# Fitting a minibinder to a Martelella baseplate protein

A phenylalanine sits in a loop of our target, a phage baseplate assembly protein domain-containing protein from Martelella, offering a binder a flat, oily ring to lean on. The rest of the site combines largely nonpolar strands with loops rich in glycine and proline.

Target sequence: MNLRQITLNGDVSVQSGRQFMSGQGHYNDGFTNLLRIEPHGFASVPVKGARAIVVYPRGNPEQAFIIGGESGQHRPSLPSGGAALYDSTGNIVKVIGSGIVVDVAGRTITITAGQWTLTGDAEITGNLTLNGDLTVNGNIGASGNGTFGGSVTDGDGDGGA

Starting minibinder, 94 residues: HHHHDDDLSPEEREEIAEFIRDQAQGVIDMWDALEPYYSEEDRRRYRREKRRQERELERLLRELLNDEMDDEFGDRLIAFYLDTWGFLAWLLSQ

Modelled complex:
Amino acid sequence: MNLRQITLNGDVSVQSGRQFMSGQGHYNDGFTNLLRIEPHGFASVPVKGARAIVVYPRGNPEQAFIIGGESGQHRPSLPSGGAALYDSTGNIVKVIGSGIVVDVAGRTITITAGQWTLTGDAEITGNLTLNGDLTVNGNIGASGNGTFGGSVTDGDGDGGA
Amino acid sequence: HHHHDDDLSPEEREEIAEFIRDQAQGVIDMWDALEPYYSEEDRRRYRREKRRQERELERLLRELLNDEMDDEFGDRLIAFYLDTWGFLAWLLSQ
């Protein structure tokens, strides 16, 4: 026997960095604590109702593994050729024909790096707090007030004293 | 202890084949979406790997749908799954 379908029940056990899951197949077959294998660099914890398959190496029913864990309920709609990472709460990273979309439904994106580089134009809707210096090789325009805790100096050093 | 473990119905084989195809195609679509960013060397490797994996996918699906799975089918499916996702991880690390 090589393959069976399984619907995961959401139970998960992690032992020594390995994920074990349980579920139910056709004909009320029960599967308990099977190793769900994942490739290097990717990890997920499928929710109850996720679909997967049970695979038996060498056709050995004593050595069963789970691959998959697709949640049809949470899977985003994608155009042909599109791809996404997603979770069960609505966080999505899409790679589609119009570009890359990161949508966390009003939650927070946190980026921690030693350096961040952006090439191209940027548009920010909302507030910006910069804890550090700002250098602009261009103009600054504002429709409202500016407030400075220190002196403001123009290019000729006339500070307006 | 009925013999449901011995045979997959045609409908079950089609459902599993669809699942495998959708999962594999989804990962390969991520490879394709990243192609504009590859170096020329990486683009050549990507084309080679894509052809290899597409051939293996078609072989696995044919064997499943025609009820021609041998004792090593499970091993080949696991290797295929790990290779397709592993290559995506490699691409993302470049």

The binder's helix 1 lies across the target's Ile53, Ala83 and Val95, while helix 3 runs past the target's Pro57 and Pro39 to that phenylalanine, Phe42. Each candidate mutates the working design, the best so far, and is compared with it. All structures and outcomes here are computed, and nothing has been measured.

## 1. E40P

With E40P, predicted binding is essentially unchanged. This position in the binder's helix 2 makes no lasting contact with the target as either glutamate or proline, which may be why the swap matters little. The working design keeps Glu40.

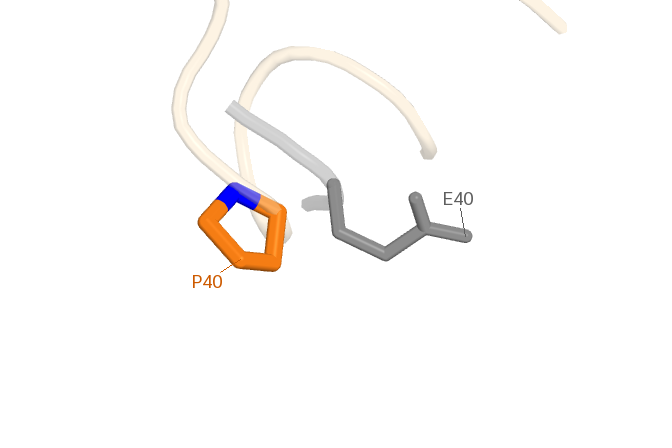
E40P, with the old side chain in gray and the new in orange; target residues, blue in other close-ups, are too distant to appear. Here and below, any dashes link polar atoms that lie close in one sampled model; the description keeps to bonds found in a majority of the models.

## 2. D29N

D29N is favored by the calculation. In helix 1, Asp29 rests against the target's Gly81. Asn29 keeps that contact and adds a hydrogen bond to the backbone of neighboring Gly82. An amide can donate a hydrogen bond where a carboxylate cannot, which probably suits this loop. Elsewhere, binder Asp75 gains a salt bridge to target Arg58. The mutation is kept.

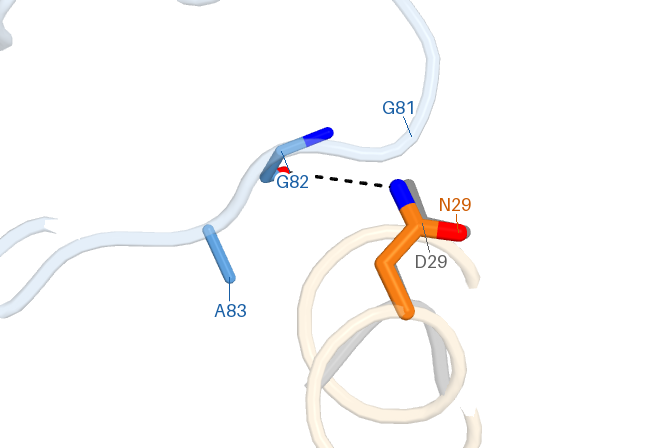
D29N beside the target's Gly81, Gly82 and Ala83.

## 3. M30F

M30F improves predicted binding and joins the working design. From helix 1, Met30 touches only the target's Ala83, whereas Phe30 also covers Ala84, Leu85 and Val95. A broad, rigid ring seems to fill this nonpolar strand surface better than a slender chain. The binder's Ala89 also picks up a contact with target His40.

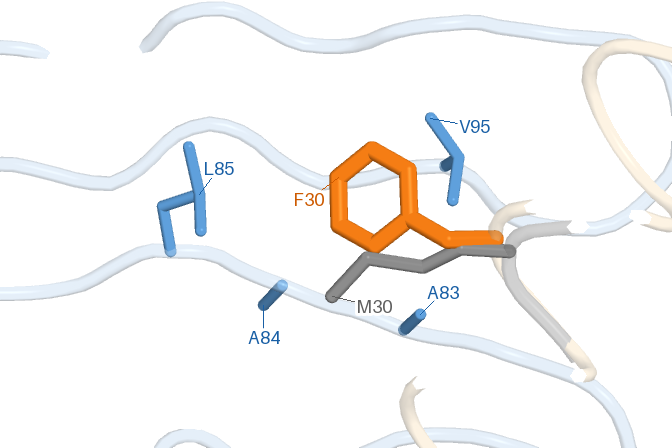
M30F with the target's Ala83, Ala84, Leu85 and Val95.

## 4. W85H and F87V

Together, W85H and F87V come out behind and are dropped. In helix 3, His85 still meets the target's Pro39 and Phe42, as Trp85 does, and position 87 has no regular partner before or after. Nearby, however, binder Leu88 and Ala89 both lose Phe42, and Ala89 loses target His40. The smaller ring may support this end of the helix less well, though F87V could contribute.

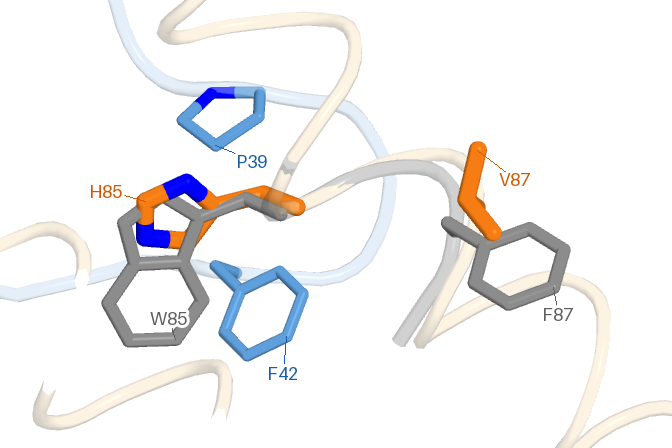
W85H and F87V, shown with the target's Pro39 and Phe42.

## 5. I16K, N29M and Y81F

Predicted binding is sharply reduced by I16K, N29M and Y81F, and none is kept. In the working design, Ile16 nestles against the target's Leu3, Gln5 and Ile53, Asn29 bonds to the Gly82 backbone, and Tyr81 in helix 3 lies on Pro39 and Ile67. The candidate cannot be placed reliably on the target. A charge in a mostly oily patch, the missing amide or the missing hydroxyl could each play a part.

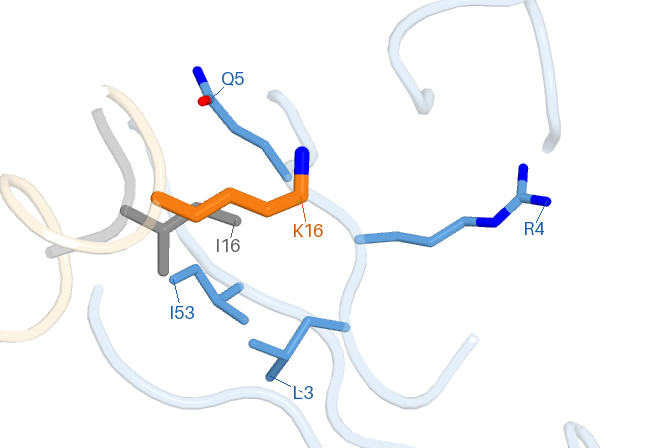
I16K with the target's Leu3, Arg4, Gln5 and Ile53.

## 6. E12K, F73V and D75P

The calculation strongly disfavors E12K, F73V and D75P, so the working design stands. Beforehand, Glu12 in helix 1 only grazes the target's Gln5, His26 and Tyr27. In helix 3, Phe73 touches target Leu3, while Asp75 meets Pro57 and bonds to the Arg58 backbone. Afterward, no trustworthy binding arrangement emerges. Valine has less reach, proline lacks aspartate's hydrogen-bonding side chain and lysine reverses a charge, but their effects cannot be separated.

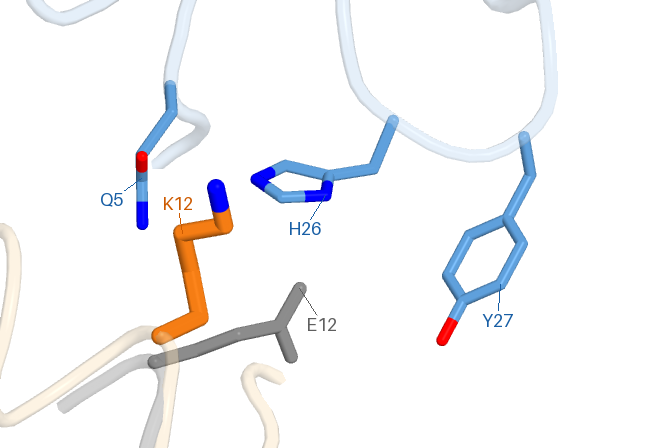
E12K, overlaid on the earlier design's pose, with the target's Gln5, His26 and Tyr27.

## 7. D67G and W85H

D67G with W85H reduces predicted binding. Binder loop position 67 has no stable target contact either way. His85 holds on to the target's Pro39 but loses Phe42, and a new salt bridge from binder Glu72 to target Arg58 does not rescue the candidate. Both candidates containing W85H fall behind, suggesting that tryptophan's larger surface matters, although neither tests it alone. Both mutations are discarded.

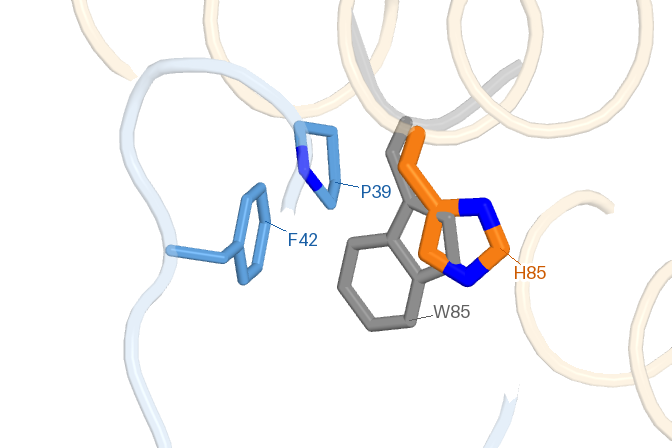
W85H next to the target's Pro39 and Phe42.

## 8. D71Y

D71Y comes out about level in the prediction and is not adopted. In the loop before helix 3, Asp71 forms backbone hydrogen bonds with the target's Arg58 and Gly59. Tyr71 retains the Gly59 bond and leans on Arg58 instead, while binder Asn29 settles against target Gly82. The gains and the loss may roughly cancel.

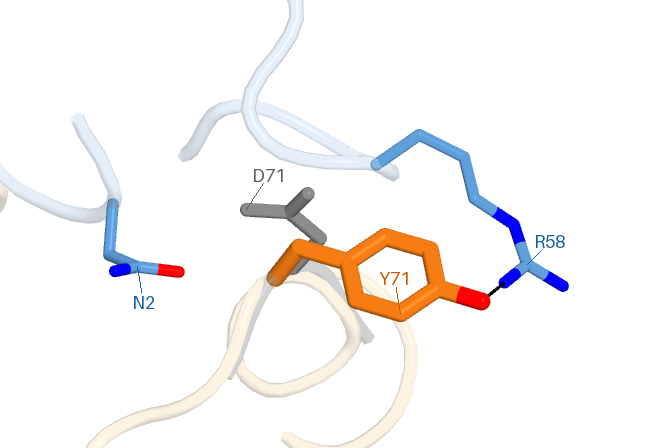
D71Y with the target's Asn2 and Arg58.

## 9. L88V

Predicted binding is reduced with L88V. Leu88, late in helix 3, reaches the target's Phe42, but the shorter valine does not. Binder Ala89 also loses Phe42, and Phe30 loses target Ala84. Valine branches close to the backbone and is less suited to helices, so both reach and shape may count. Leu88 stays.

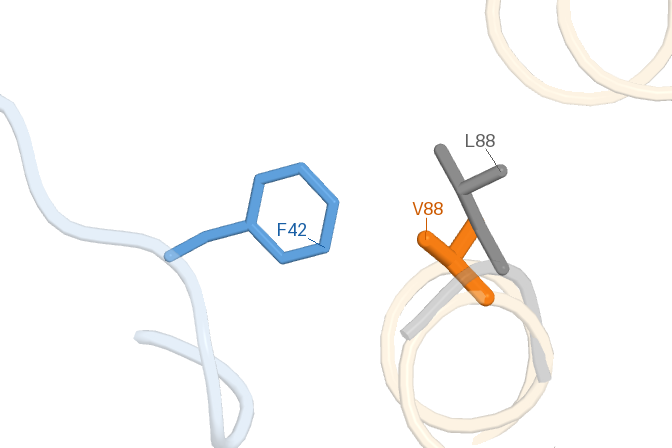
L88V and the target's Phe42.

## 10. S9P and D70P

S9P and D70P leave predicted binding about where it was. Both sit in binder loops: Pro9 brushes the target's Tyr27, where serine has no steady contact, and position 70 skims target Asn2 as either residue. Elsewhere the binder gains contacts at the target's His26 and Gly82 but gives up others at Ala52, Gly59 and Phe42, apparently an even trade. The pair is not carried forward.

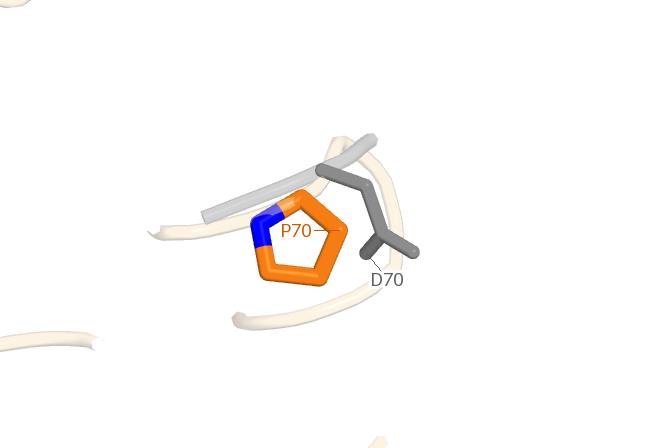
D70P, with no target residue near enough to draw.

## 11. L88I

L88I is disfavored by the calculation, so leucine remains. Ile88 still touches the target's Phe42, and binder Ile78 gains target Phe65, yet Ala89 loses Phe42, just as it does with valine. Merely reaching the ring is evidently not enough. Isoleucine and valine both branch at the first side-chain carbon, which may fit this stretch of helix poorly.

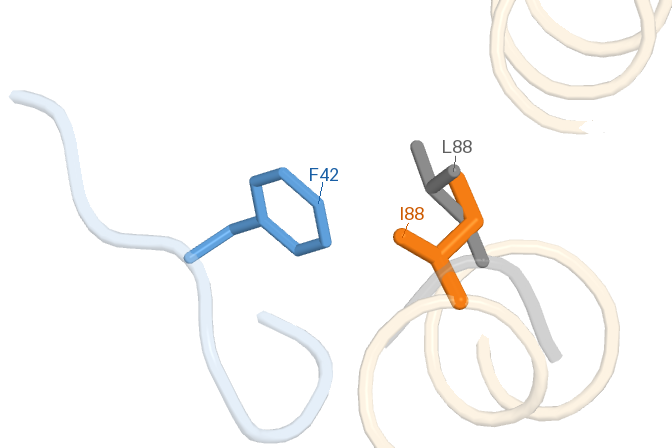
L88I and the target's Phe42.

## 12. E12K and A33K

E12K and A33K come out far behind in the prediction and are rejected. Both helix 1 positions actually gain contacts. Lys12 replaces glutamate's glancing touches with packing and a hydrogen bond at target His26. Lys33 keeps alanine's contact with target Val95, reaches Ile96 and bonds to its backbone. Meanwhile, binder Glu15 loses its hydrogen bond to target Gln5, and Ala89 parts from His40.

These contacts do not readily explain so large a drop. Positive charge may be unwelcome near the target's Arg4 or its nonpolar Val95.

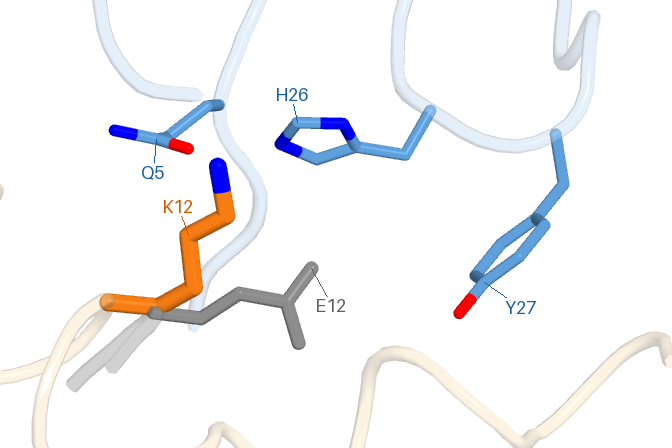
E12K with the target's Gln5, His26 and Tyr27.

## 13. F19L, E72Y and L82V

Predicted binding is improved by F19L, E72Y and L82V, and all three enter the working design. In helix 1, Leu19 keeps the target's Arg51 and Ile53 while exchanging Ala52 and Gly68 for Glu70. Loop residue Tyr72 lies against target Arg58, where glutamate has no lasting hold. In helix 3, Val82 only grazes the target's Ile37 and Pro39, which leucine contacts fully.

The binder also gains contacts at target Arg4, His26 and Gly82, and loses Glu15's bond to Gln5. Tyrosine against arginine is a plausible benefit, but no single mutation can take the credit.

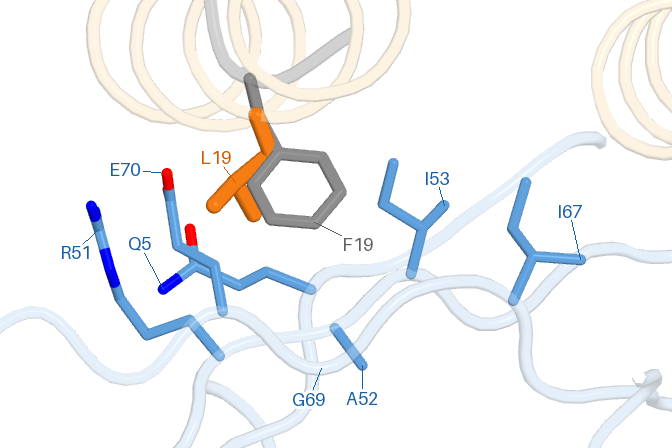
F19L among target residues including Arg51, Ala52, Ile53 and Glu70.

## 14. I20P

I20P greatly reduces predicted binding and is set aside. Ile20 sits within helix 1, against the target's Ile53, and with proline there the prediction finds no dependable placement for the binder. Proline removes both a bulky nonpolar side chain and a backbone hydrogen bond donor, so it probably distorts a helix that carries much of the interface.

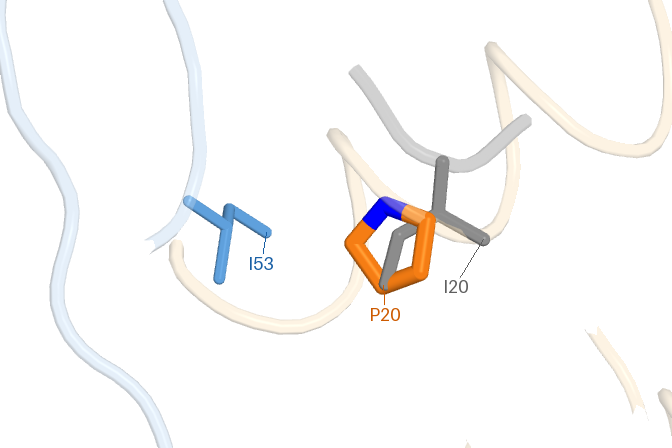
I20P and the target's Ile53.

## 15. S9P and V82L

S9P with V82L comes out ahead in the prediction, and both are kept. Unlike serine, Pro9 rests on the target's Tyr27. The restored Leu82 turns valine's light touch on target Pro39 into full contact. Binder Glu12 now forms a salt bridge with target Arg4, lies against Gln5 and bonds to its backbone, while binder Asp6 loses its backbone bond to Arg4. Proline may steady the approach to helix 1, but S9P brings no gain alongside D70P, so its own share is uncertain.

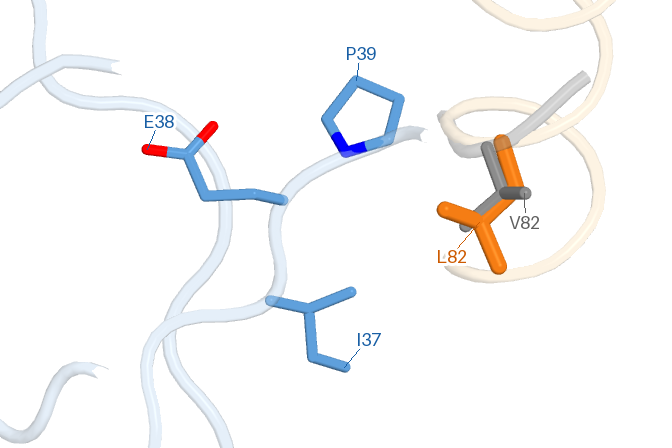
V82L with the target's Ile37, Glu38 and Pro39.

## What this target wants

Candidate 15 is the best design overall. It carries S9P, F19L, D29N, M30F and E72Y, its interface is modelled with confidence, and its predicted binding is greatly improved over the start.

Final sequence: HHHHDDDLPPEEREEIAELIRDQAQGVINFWDALEPYYSEEDRRRYRREKRRQERELERLLRELLNDEMDDYFGDRLIAFYLDTWGFLAWLLSQ

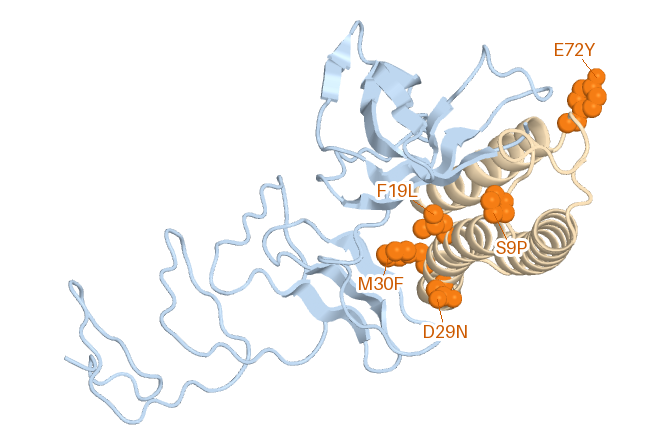
The final complex, with the target in pale blue, the binder in pale orange and side chains that differ from the start as orange spheres.

The predictions favor two largely nonpolar helical faces with polar contacts at their edges. On helix 1, the clearest gains are an aromatic ring at 30, covering the target's Ala83 to Leu85 and Val95, and an amide at 29 for its glycine loop. The binder's aliphatic Ile16, Leu19 and Ile20 gather around target Ile53.

On helix 3, the calculation prefers leucine at 88 against target Phe42. Combined mutations also point to a large ring at 85 and leucine at 82, both over target Pro39. With the same caution, they support binder Pro9 on Tyr27, Glu12 beside Arg4 and Tyr72 against Arg58.

The predictions disfavor proline at binder position 20 and valine or isoleucine at 88. Histidine at 85, lysine at 12, 16 or 33, and the changes F73V and D75P appear only in combinations that fall behind, so they too are best avoided.